# Editing a nanobody against an Actinoplanes Atu4866 domain

The target is an Atu4866 domain-containing protein from Actinoplanes.

Target sequence: MRFHRHVDTTDLDAAGVPVGPWLSADGTVRLDIKTDGTYVGKVLGRKRPARGTYHLEDGVLTLDDDSGLHTPVTVRGDALEMAGHRLGRVAL

Starting nanobody, numbered sequentially along the chain: QVQLVESGGGLVQPGGSLRLSCVDSRSSFDDVTRNWYRQAPGKERELVAALFSSGLAMYADSVKGRFTISRDNAKNTVYLQMRDLKPEDTAVYYCNLFIFDDDEEDPWGQGTQVTVSS

The two are predicted to dock like this:
């Protein structure tokens, strides 16, 4: 079990979910993880957002797209890693 | 169709200021991130500033403290106030909307040239 006393606790809700908006450094990928158990994701230049629910199991966050696709998300301190993208929290 | 029109570019000396404007007509969307990108000759396009619908702003490290993004909702206009301009800020500046929760294409402006030269 890893202990991140400050950054991980402030970036997550009580269940360990990284709620809030996240953006890649080049501004092309955005992911909103919502407190109601849903998410929205979009890539710049694509017309359709991805939508669905999420679940957290054994420390792994999984996005369950409405199409049936499942995408794992790794929380690494102040960043998320998802589908080859690294996303930073939008909190400035 | 919505078109983005940038203005305010020009030739300035180092240390000078410019304010770029971008007229956007997407005020009816619930969630839009308004962005300024730039592209210098021979370089890849880079994000300069982003303004979220919440009012939060993000900046590239190279412009923090010198550039400010803002919006005038009554005029449907997003601004990039550039101060203390440097030769390395020379680029074509592009305005862009990232329309997050709608099935719309993300529009780009055609660009405005900023040249910083002594």
């Amino acid at each position: 079990m890893r202990f991140h006393r400050h950054v991980d606790t402030t970036d997550l809700d009580a269940a360990g979910v990284p709620v809030g908006p996240w953006l890649s450094a080049d501004g092309t990928v955005r992911l909103d993880i919502k407190t109601d158990g849903t998410y929205v994701g979009k890539v710049l230049g694509r017309k359709r957002p991805a939508r669905g629910t999420y679940h957290l199991e054994d420390g792994v966050l999984t996005l369950d797209d409405d199409s049936g696709l499942h995408t794992p998300v790794t929380v690494r301190g102040d960043a998320l890693e998802m589908a080859g993208h690294r996303l930073g929290r939008v909190a400035l | 169709q919505v078109q983005l029109v940038e203005s305010g570019g020009g030739l300035v000396q180092p240390g000078g200021s410019l304010r770029l404007s971008c007229v956007d007509s997407r005020s009816s969307f619930d969630d839009v991130t308004r962005n300024w990108y730039r592209q210098a000759p021979g370089k890849e396009r880079e994000l300069v500033a982003a303004l979220f619908s919440s009012g939060l702003a993000m900046y590239a490290d190279s412009v923090k403290g010198r550039f400010t993004i803002s919006r005038d909702n009554a005029k449907n206009t997003v601004y990039l106030q550039m101060r203390d301009l440097k030769p390395e800020d020379t680029a074509v500046y592009y305005c862009n909307l990232f329309i997050f929760d709608d099935d719309e294409e993300d529009p780009w402006g055609q660009g405005t040239q900023v040249t910083v030269s002594s």

All structures and outcomes here come from computational prediction and may not reflect real binding.

## CDR3, CDR2 and the target's strands

The first trial changes the binder's Ile99 to Tyr and Phe100 to Tyr, both in CDR3. Ile99 makes a backbone hydrogen bond to the target's Lys42, while Phe100 lies against Arg30, Asp32, Val40, Gly41 and Lys42. Is predicted binding improved or set back?

It is set back badly, with no reliable placement on the target. Added bulk or a buried hydroxyl could be responsible, so the starting design remains the incumbent.

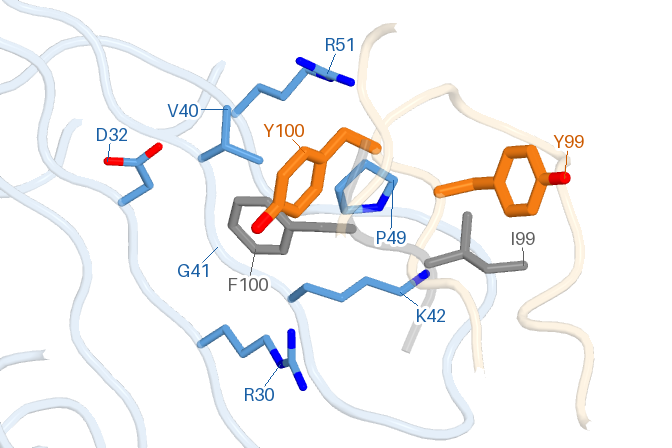
Phe100 to Tyr and Ile99 to Tyr near the target's Arg30, Val40 and Lys42, with old side chains gray, new ones orange and target residues blue. These views use one predicted model apiece and draw its polar contacts as dashes; the description keeps to bonds found in a majority of the models.

Next come Ala57 to Thr in CDR2 and Phe98 to Met in CDR3. Ala57 has no lasting contact, and Phe98 covers the target's Thr28, Arg30, Lys42, Val43 and Leu44. Does this damage the modelled interface?

No, binding likely benefits, and both edits enter the incumbent. Thr57 forms a backbone hydrogen bond with the target's Ala91, and Met98 keeps the ring's partners except Val43. The binder's Asp102 also gains a salt bridge to the target's Arg51. Flexible methionine may let CDR3 settle better, though neither edit is tested alone.

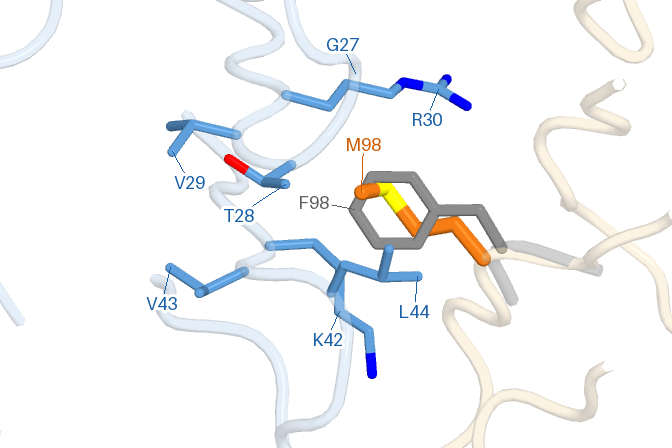
Phe98 to Met beside the target's Thr28, Arg30, Lys42 and Leu44.

Now Asp31 goes to Leu in CDR1, and Asp106 to Glu in CDR3. Asp31 forms a salt bridge with the target's Arg30, near the like-charged Asp32. Asp106 pairs with the target's Lys42, touches Leu44 and Gly45, and hydrogen-bonds to Gly45's backbone. Is predicted binding stronger or weaker?

Much weaker, with no credible complex. Leucine cannot form a salt bridge, and glutamate may hold its charge too far out.

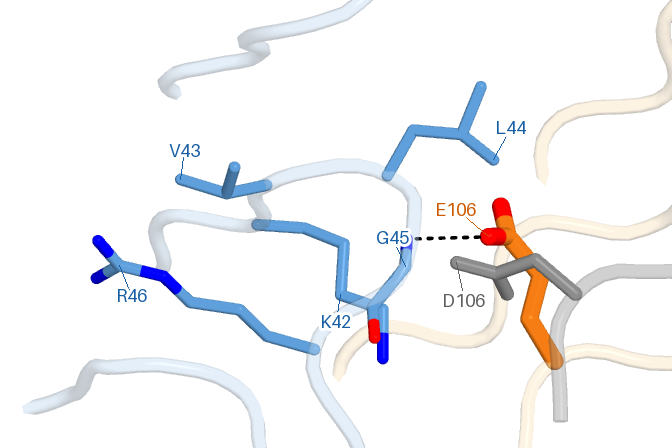
Asp106 to Glu near the target's Lys42, Leu44 and Gly45.

## The target's loops and arginines

The binder's Leu56 nestles against the target's Pro21, Val90, Ala91 and Leu92, and its Asp102 pairs with Arg51. Is changing Leu56 to Ser and Asp102 to Ser a predicted improvement or a regression?

A regression. Ser56 hydrogen-bonds to the backbone of the target's Ala91, while Ser102 only grazes Lys47, Pro49 and Arg51. That hydrogen bond apparently cannot repay the lost nonpolar packing and salt bridge.

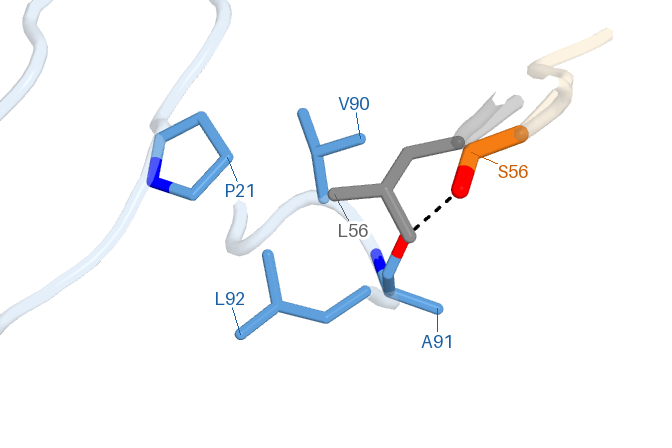
Leu56 to Ser beside the target's Pro21, Val90, Ala91 and Leu92.

This trial takes Asp31 to Thr and Leu97 to Asp. Asp31 is the partner of the target's Arg30, and Leu97, in CDR3, just brushes Leu44. Is the interface expected to suffer?

Yes, severely: no dependable binding arrangement emerges. Threonine lacks the charge that complements the target's Arg30, and an acid at 97 might unsettle the base of CDR3.

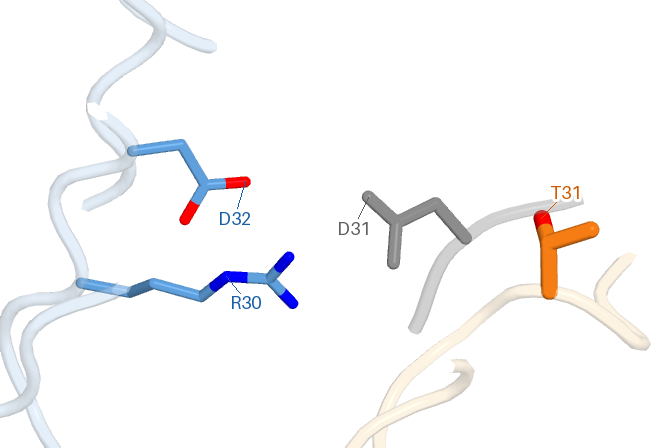
Asp31 to Thr near the target's Arg30 and Asp32, with the variant overlaid on the earlier design's pose.

## The surface around Arg30 and Lys42

Here Ile99 becomes Val and Phe100 becomes Trp. In the incumbent, Ile99's backbone bonds to the target's Lys42, and Phe100 rests on Arg30, Val40 and Lys42. Should we expect stronger or weaker binding?

Far weaker. Yet Val99 keeps the hydrogen bond, and Trp100 keeps the same neighbours while adding the target's Gly41. The contacts do not explain the drop.

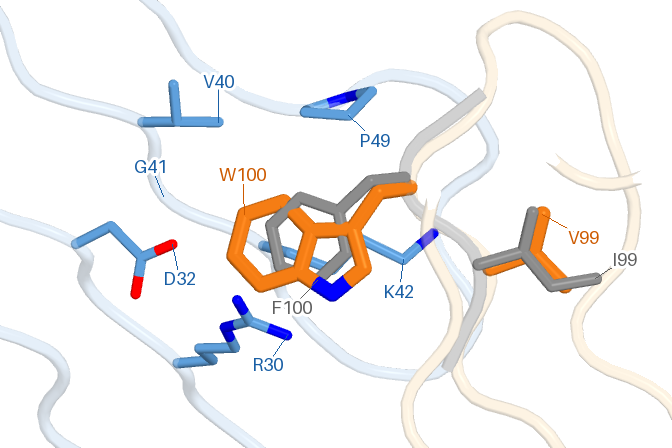
Phe100 to Trp and Ile99 to Val near the target's Arg30, Val40, Gly41 and Lys42.

The next edits are Leu56 to Ile, Phe100 to Ile and Asp103 to Ser. Leu56 covers the target's Pro21 and Val90 to Leu92, Phe100 meets Arg30, Val40 and Lys42, and Asp103 shares a backbone hydrogen bond with Lys47. Does predicted binding advance or retreat?

It retreats. Ile56 reaches only the target's Val90, Ile100 loses Val40, and Ser103 makes no lasting contact. The binder's Glu105 also loses its salt bridge to the target's Lys47. Isoleucine branches close to the backbone and may fit these surfaces poorly.

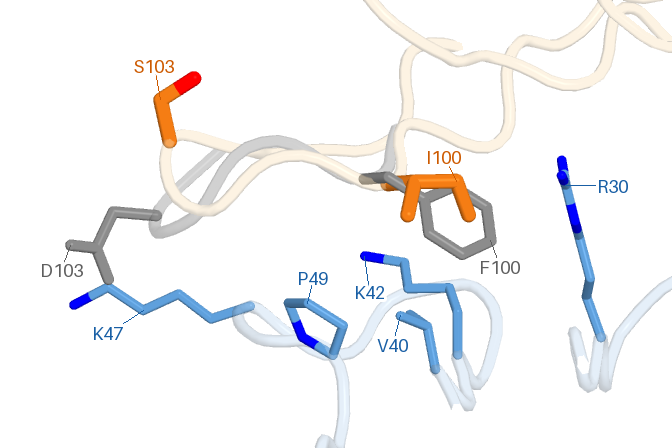
Phe100 to Ile and Asp103 to Ser near the target's Arg30, Val40, Lys42 and Lys47.

Now consider Phe52 to Leu and Met58 to Ile in CDR2, with Phe100 to Leu. Phe52 sits on the target's Pro21, Leu23, Arg30 and Val90, Met58 on Leu23, and Phe100 on Arg30, Val40 and Lys42. Do these edits harm the computed interface?

Yes, heavily, and the nanobody cannot be placed with confidence. All three side chains stay nonpolar, so shape is a plausible cause, but this trial cannot say at which position.

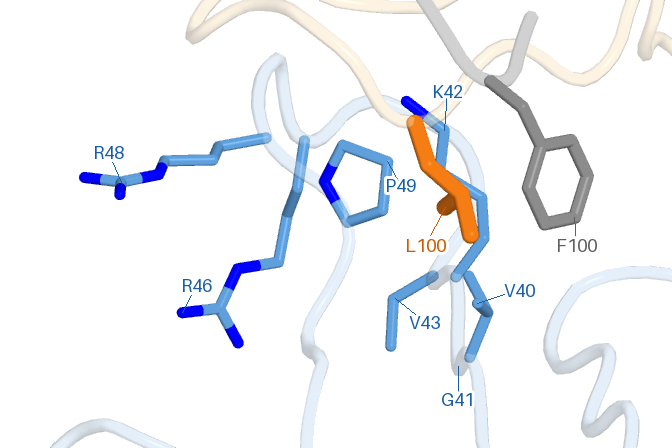
Phe100 to Leu near the target's Val40, Lys42 and Pro49, superimposed on the earlier design's pose.

Another pair is Phe52 to Asp and Met98 to Val. Phe52 occupies the target's patch around Pro21, Leu23 and Val90, while Met98 spans Thr28, Arg30, Lys42 and Leu44. Stronger or weaker in the prediction?

Far weaker, without a convincing pose. Aspartate would put charge on a largely nonpolar patch, and valine may be too short to replace methionine.

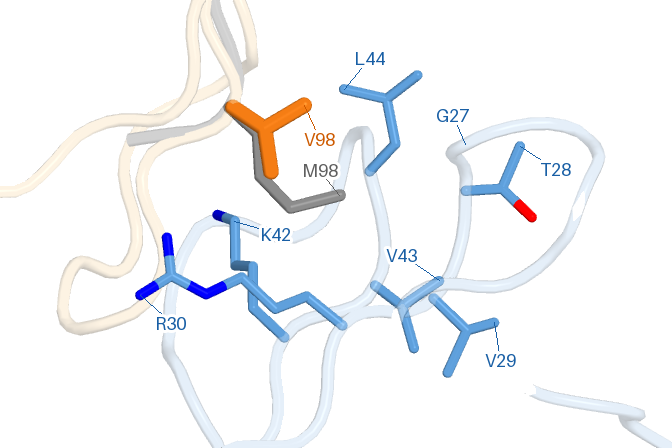
Met98 to Val near the target's Thr28, Arg30, Lys42 and Leu44, shown on the earlier design's pose.

Then come Asp31 to Ile and Phe100 to Tyr. Both original residues meet the target's Arg30, the first through charge and the second through packing that extends to Val40 and Lys42. Is this a predicted gain or loss?

A large loss, again with no trustworthy placement. Every replacement of Asp31 has ended this way, as has every Tyr100, although always in the company of another edit.

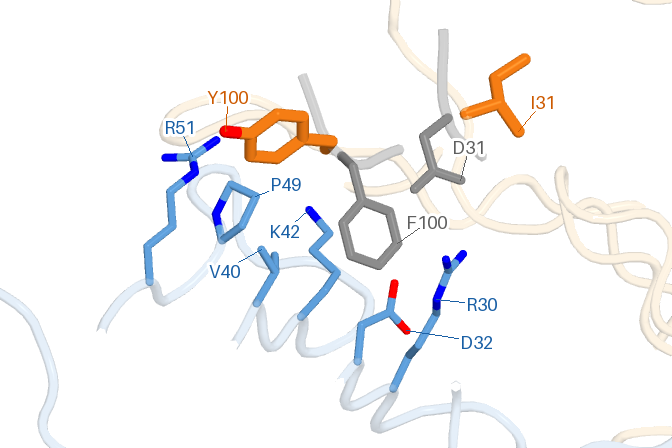
Phe100 to Tyr and Asp31 to Ile around the target's Arg30, Asp32 and Lys42, laid onto the earlier design's pose.

This trial combines Phe52 to Leu, Phe100 to Leu and Asp102 to Ser. The two rings contact the target's Arg30, with Phe52 also on Pro21, Leu23 and Val90, and Phe100 on Val40 and Lys42. Asp102 pairs with Arg51. Is the modelled interface damaged?

No, binding likely benefits, and this becomes the incumbent. The leucines keep those partners except the target's Leu23. Ser102 gives up its salt bridge, but the binder's Asp103 now pairs with the target's Arg48 and Arg51, which may compensate. The same leucines fared poorly alongside Ile58, casting suspicion on that edit, though Ser102 also distinguishes the two variants.

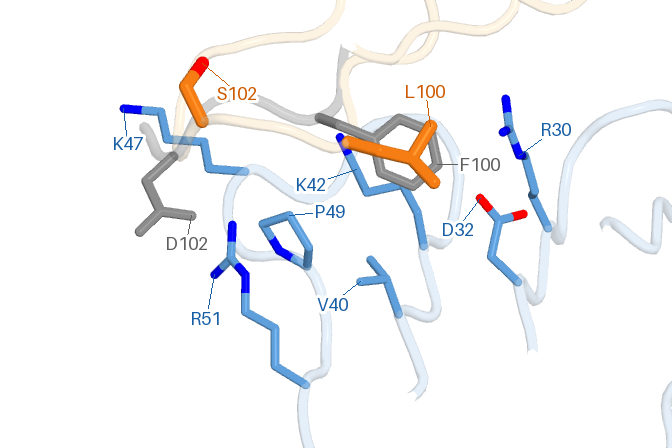
Phe100 to Leu and Asp102 to Ser near the target's Arg30, Lys42, Pro49 and Arg51.

## The base of CDR3

The edits here are Leu97 to Phe and Asp106 to Ser. Leu97 lightly contacts the target's Leu44, whereas Asp106 engages Lys42, Leu44 and the Gly45 backbone. Is computed binding stronger or weaker?

Much weaker. Neither new residue holds a contact, and the binder's Met98 slips off the target's Arg30. Losing the aspartate plausibly removes an anchor, though the new ring could also disturb the loop.

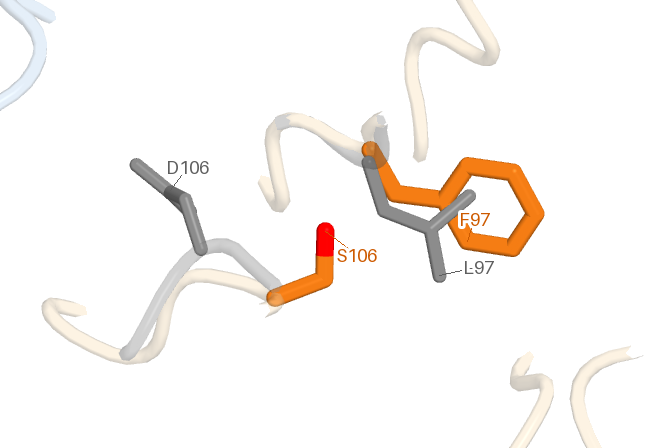
Asp106 to Ser and Leu97 to Phe, with the old binder laid onto the new pose and no target residue near enough to draw.

Next are Leu97 to Tyr, Glu105 to Gln and Asp106 to Asn. Leu97 skims the target's Leu44, Glu105 leans on Lys47, and Asp106 bridges to Lys42. Is the prediction an improvement or a regression?

A large regression. Tyr97 and Gln105 make only glancing contact, Asn106 makes no steady one, and the binder's Ile99 loses its hydrogen bond to the target's Lys42. Amides preserve the acids' shape, so charge may matter here, although Tyr97 clouds the comparison.

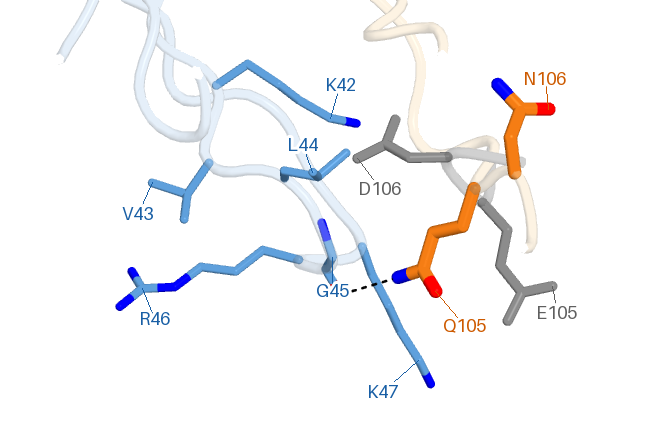
Asp106 to Asn and Glu105 to Gln beside the target's Lys42, Gly45 and Lys47.

Now Thr33, in CDR1, goes to Ile and Asp106 to Lys. Thr33 hydrogen-bonds to the target's Arg30, and Asp106 pairs with Lys42. Would you expect the interface to be damaged?

Yes, predicted binding suffers greatly, and no reliable pose is found. Isoleucine has no hydroxyl to offer the target's Arg30, and the new lysine would probably repel Lys42.

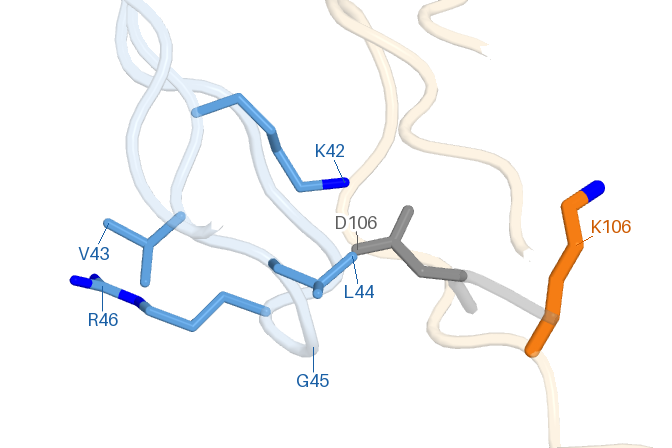
Asp106 to Lys near the target's Lys42 and Gly45, overlaid on the earlier design's pose.

## The tip of CDR3 and the nonpolar contacts

This trial changes Ser102 to Asp and Asp103 to Asn. Ser102 sits loosely by the target's Lys47, Pro49 and Arg51, while Asp103 forms salt bridges with Arg48 and Arg51. Is predicted binding stronger or weaker?

Stronger, and both edits join the incumbent. Asp102 recovers its salt bridge to the target's Arg51, and Asn103 makes a backbone hydrogen bond with Lys47. The pair keeps the same net charge, suggesting that its placement matters.

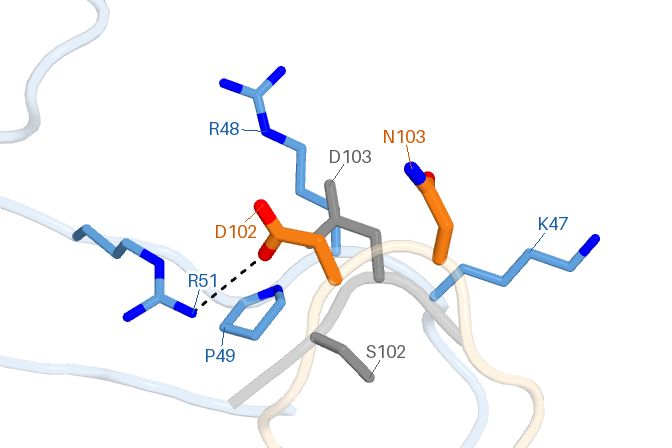
Asp103 to Asn and Ser102 to Asp beside the target's Lys47, Arg48 and Arg51.

Next, Leu52 goes to Phe, Met58 to Tyr and Leu100 to Phe. Leu52 touches the target's Pro21, Arg30 and Val90, and Met58 touches Leu23 and Ala25. Leu100 lies on Arg30 and Lys42, with a backbone hydrogen bond to Arg51. Is this a step forward or back for modelled binding?

A step back. Phe52 keeps the same partners, Tyr58 loses the target's Ala25, and Phe100 adds Val40 and Pro49 but drops the bond to Arg51. The rings may be too rigid for the best fit.

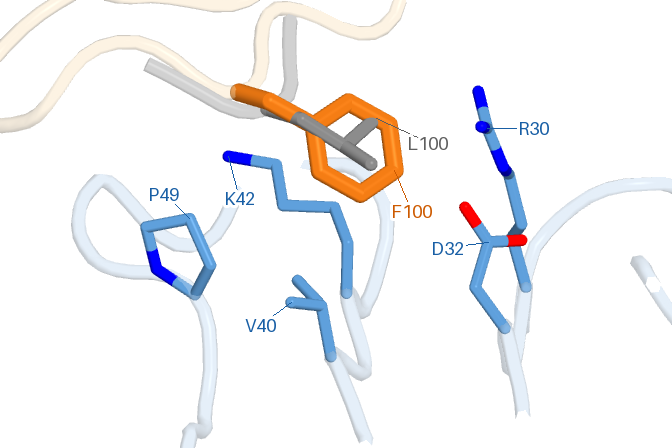
Leu100 to Phe near the target's Arg30, Val40, Lys42 and Pro49.

Consider Leu52 to Phe with Asn103 to Asp. Leu52 lies against the target's Pro21, Arg30 and Val90, and Asn103 bonds to Lys47 through the backbone. Do these edits hurt the predicted interface?

Yes, binding likely suffers. Phe52 adds the target's Leu23, and Asp103 keeps its backbone bond while gaining a salt bridge to Arg48. The binder's Met58 loses the target's Ala25, but the contacts offer no clear explanation.

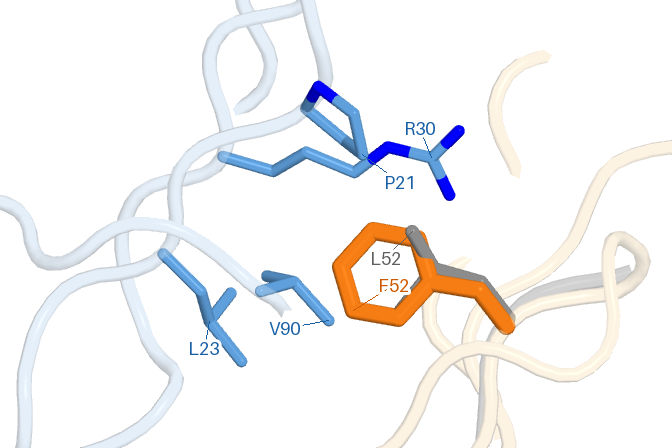
Leu52 to Phe beside the target's Pro21, Leu23, Arg30 and Val90.

Here Leu52 becomes Ile and Met98 becomes Phe. Leu52 meets the target's Pro21, Arg30 and Val90, and Met98 stretches over Thr28, Arg30, Lys42 and Leu44. Is binding expected to be stronger or weaker?

Far weaker. Ile52 retains its neighbours, and Phe98 even adds the target's Val29 and Val43. The contacts leave this unexplained, although subtle crowding is possible.

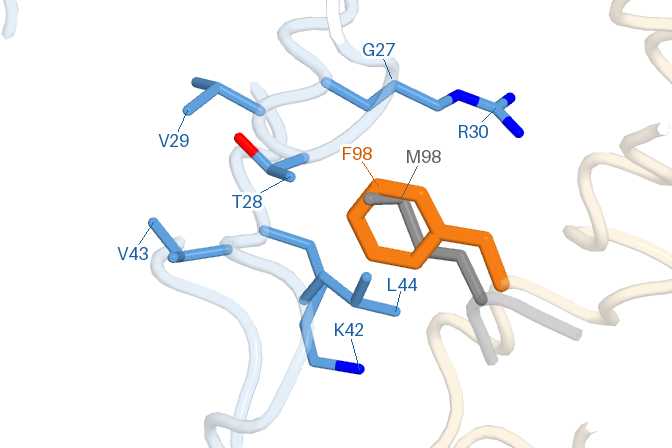
Met98 to Phe near the target's Thr28, Val29, Arg30, Val43 and Leu44.

## What this target wants

The best design carries Phe52 to Leu, Ala57 to Thr, Phe98 to Met, Phe100 to Leu and Asp103 to Asn. Its modelled interface is confident, and it is predicted to bind far better than the start.

Final sequence: QVQLVESGGGLVQPGGSLRLSCVDSRSSFDDVTRNWYRQAPGKERELVAALLSSGLTMYADSVKGRFTISRDNAKNTVYLQMRDLKPEDTAVYYCNLMILDDNEEDPWGQGTQVTVSS

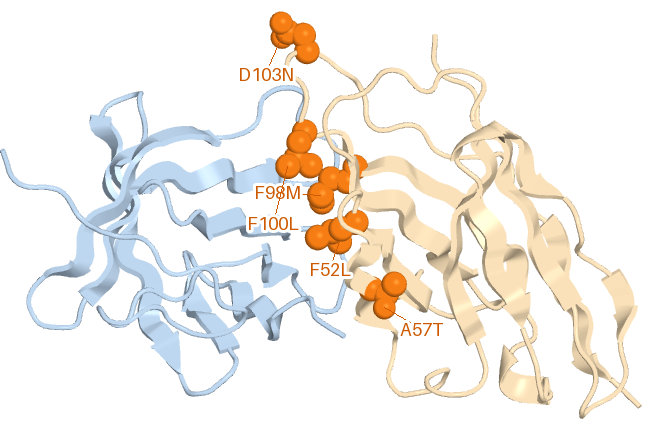
The final complex, with the target pale blue, the binder pale orange and side chains that differ from the start as orange spheres.

Every trial combines edits, so preferences at single positions are inferences. The predictions favor well-placed acids facing the target's basic residues: the binder's Asp31 at Arg30, Asp106 at Lys42, Glu105 at Lys47 and Asp102 at Arg51. The binder's Thr33 adds a hydrogen bond to the target's Arg30, and neutral Asn suits position 103.

For packing, they favor flexible, medium-sized nonpolar side chains. The binder's Leu52, Leu56 and Met58 cover the target's patch around Pro21, Leu23 and Val90, while Met98 and Leu100 lie along Arg30 and Lys42. The framework's Tyr37, Leu47 and Trp108 support these contacts but are never varied.

The predictions argue against replacing Asp31 or Asp106, putting polar residues at 52 or 56, swapping the packing residues for Ile or Val, and placing Tyr or Trp at 100. On this target, extra contacts alone do not signal better predicted binding.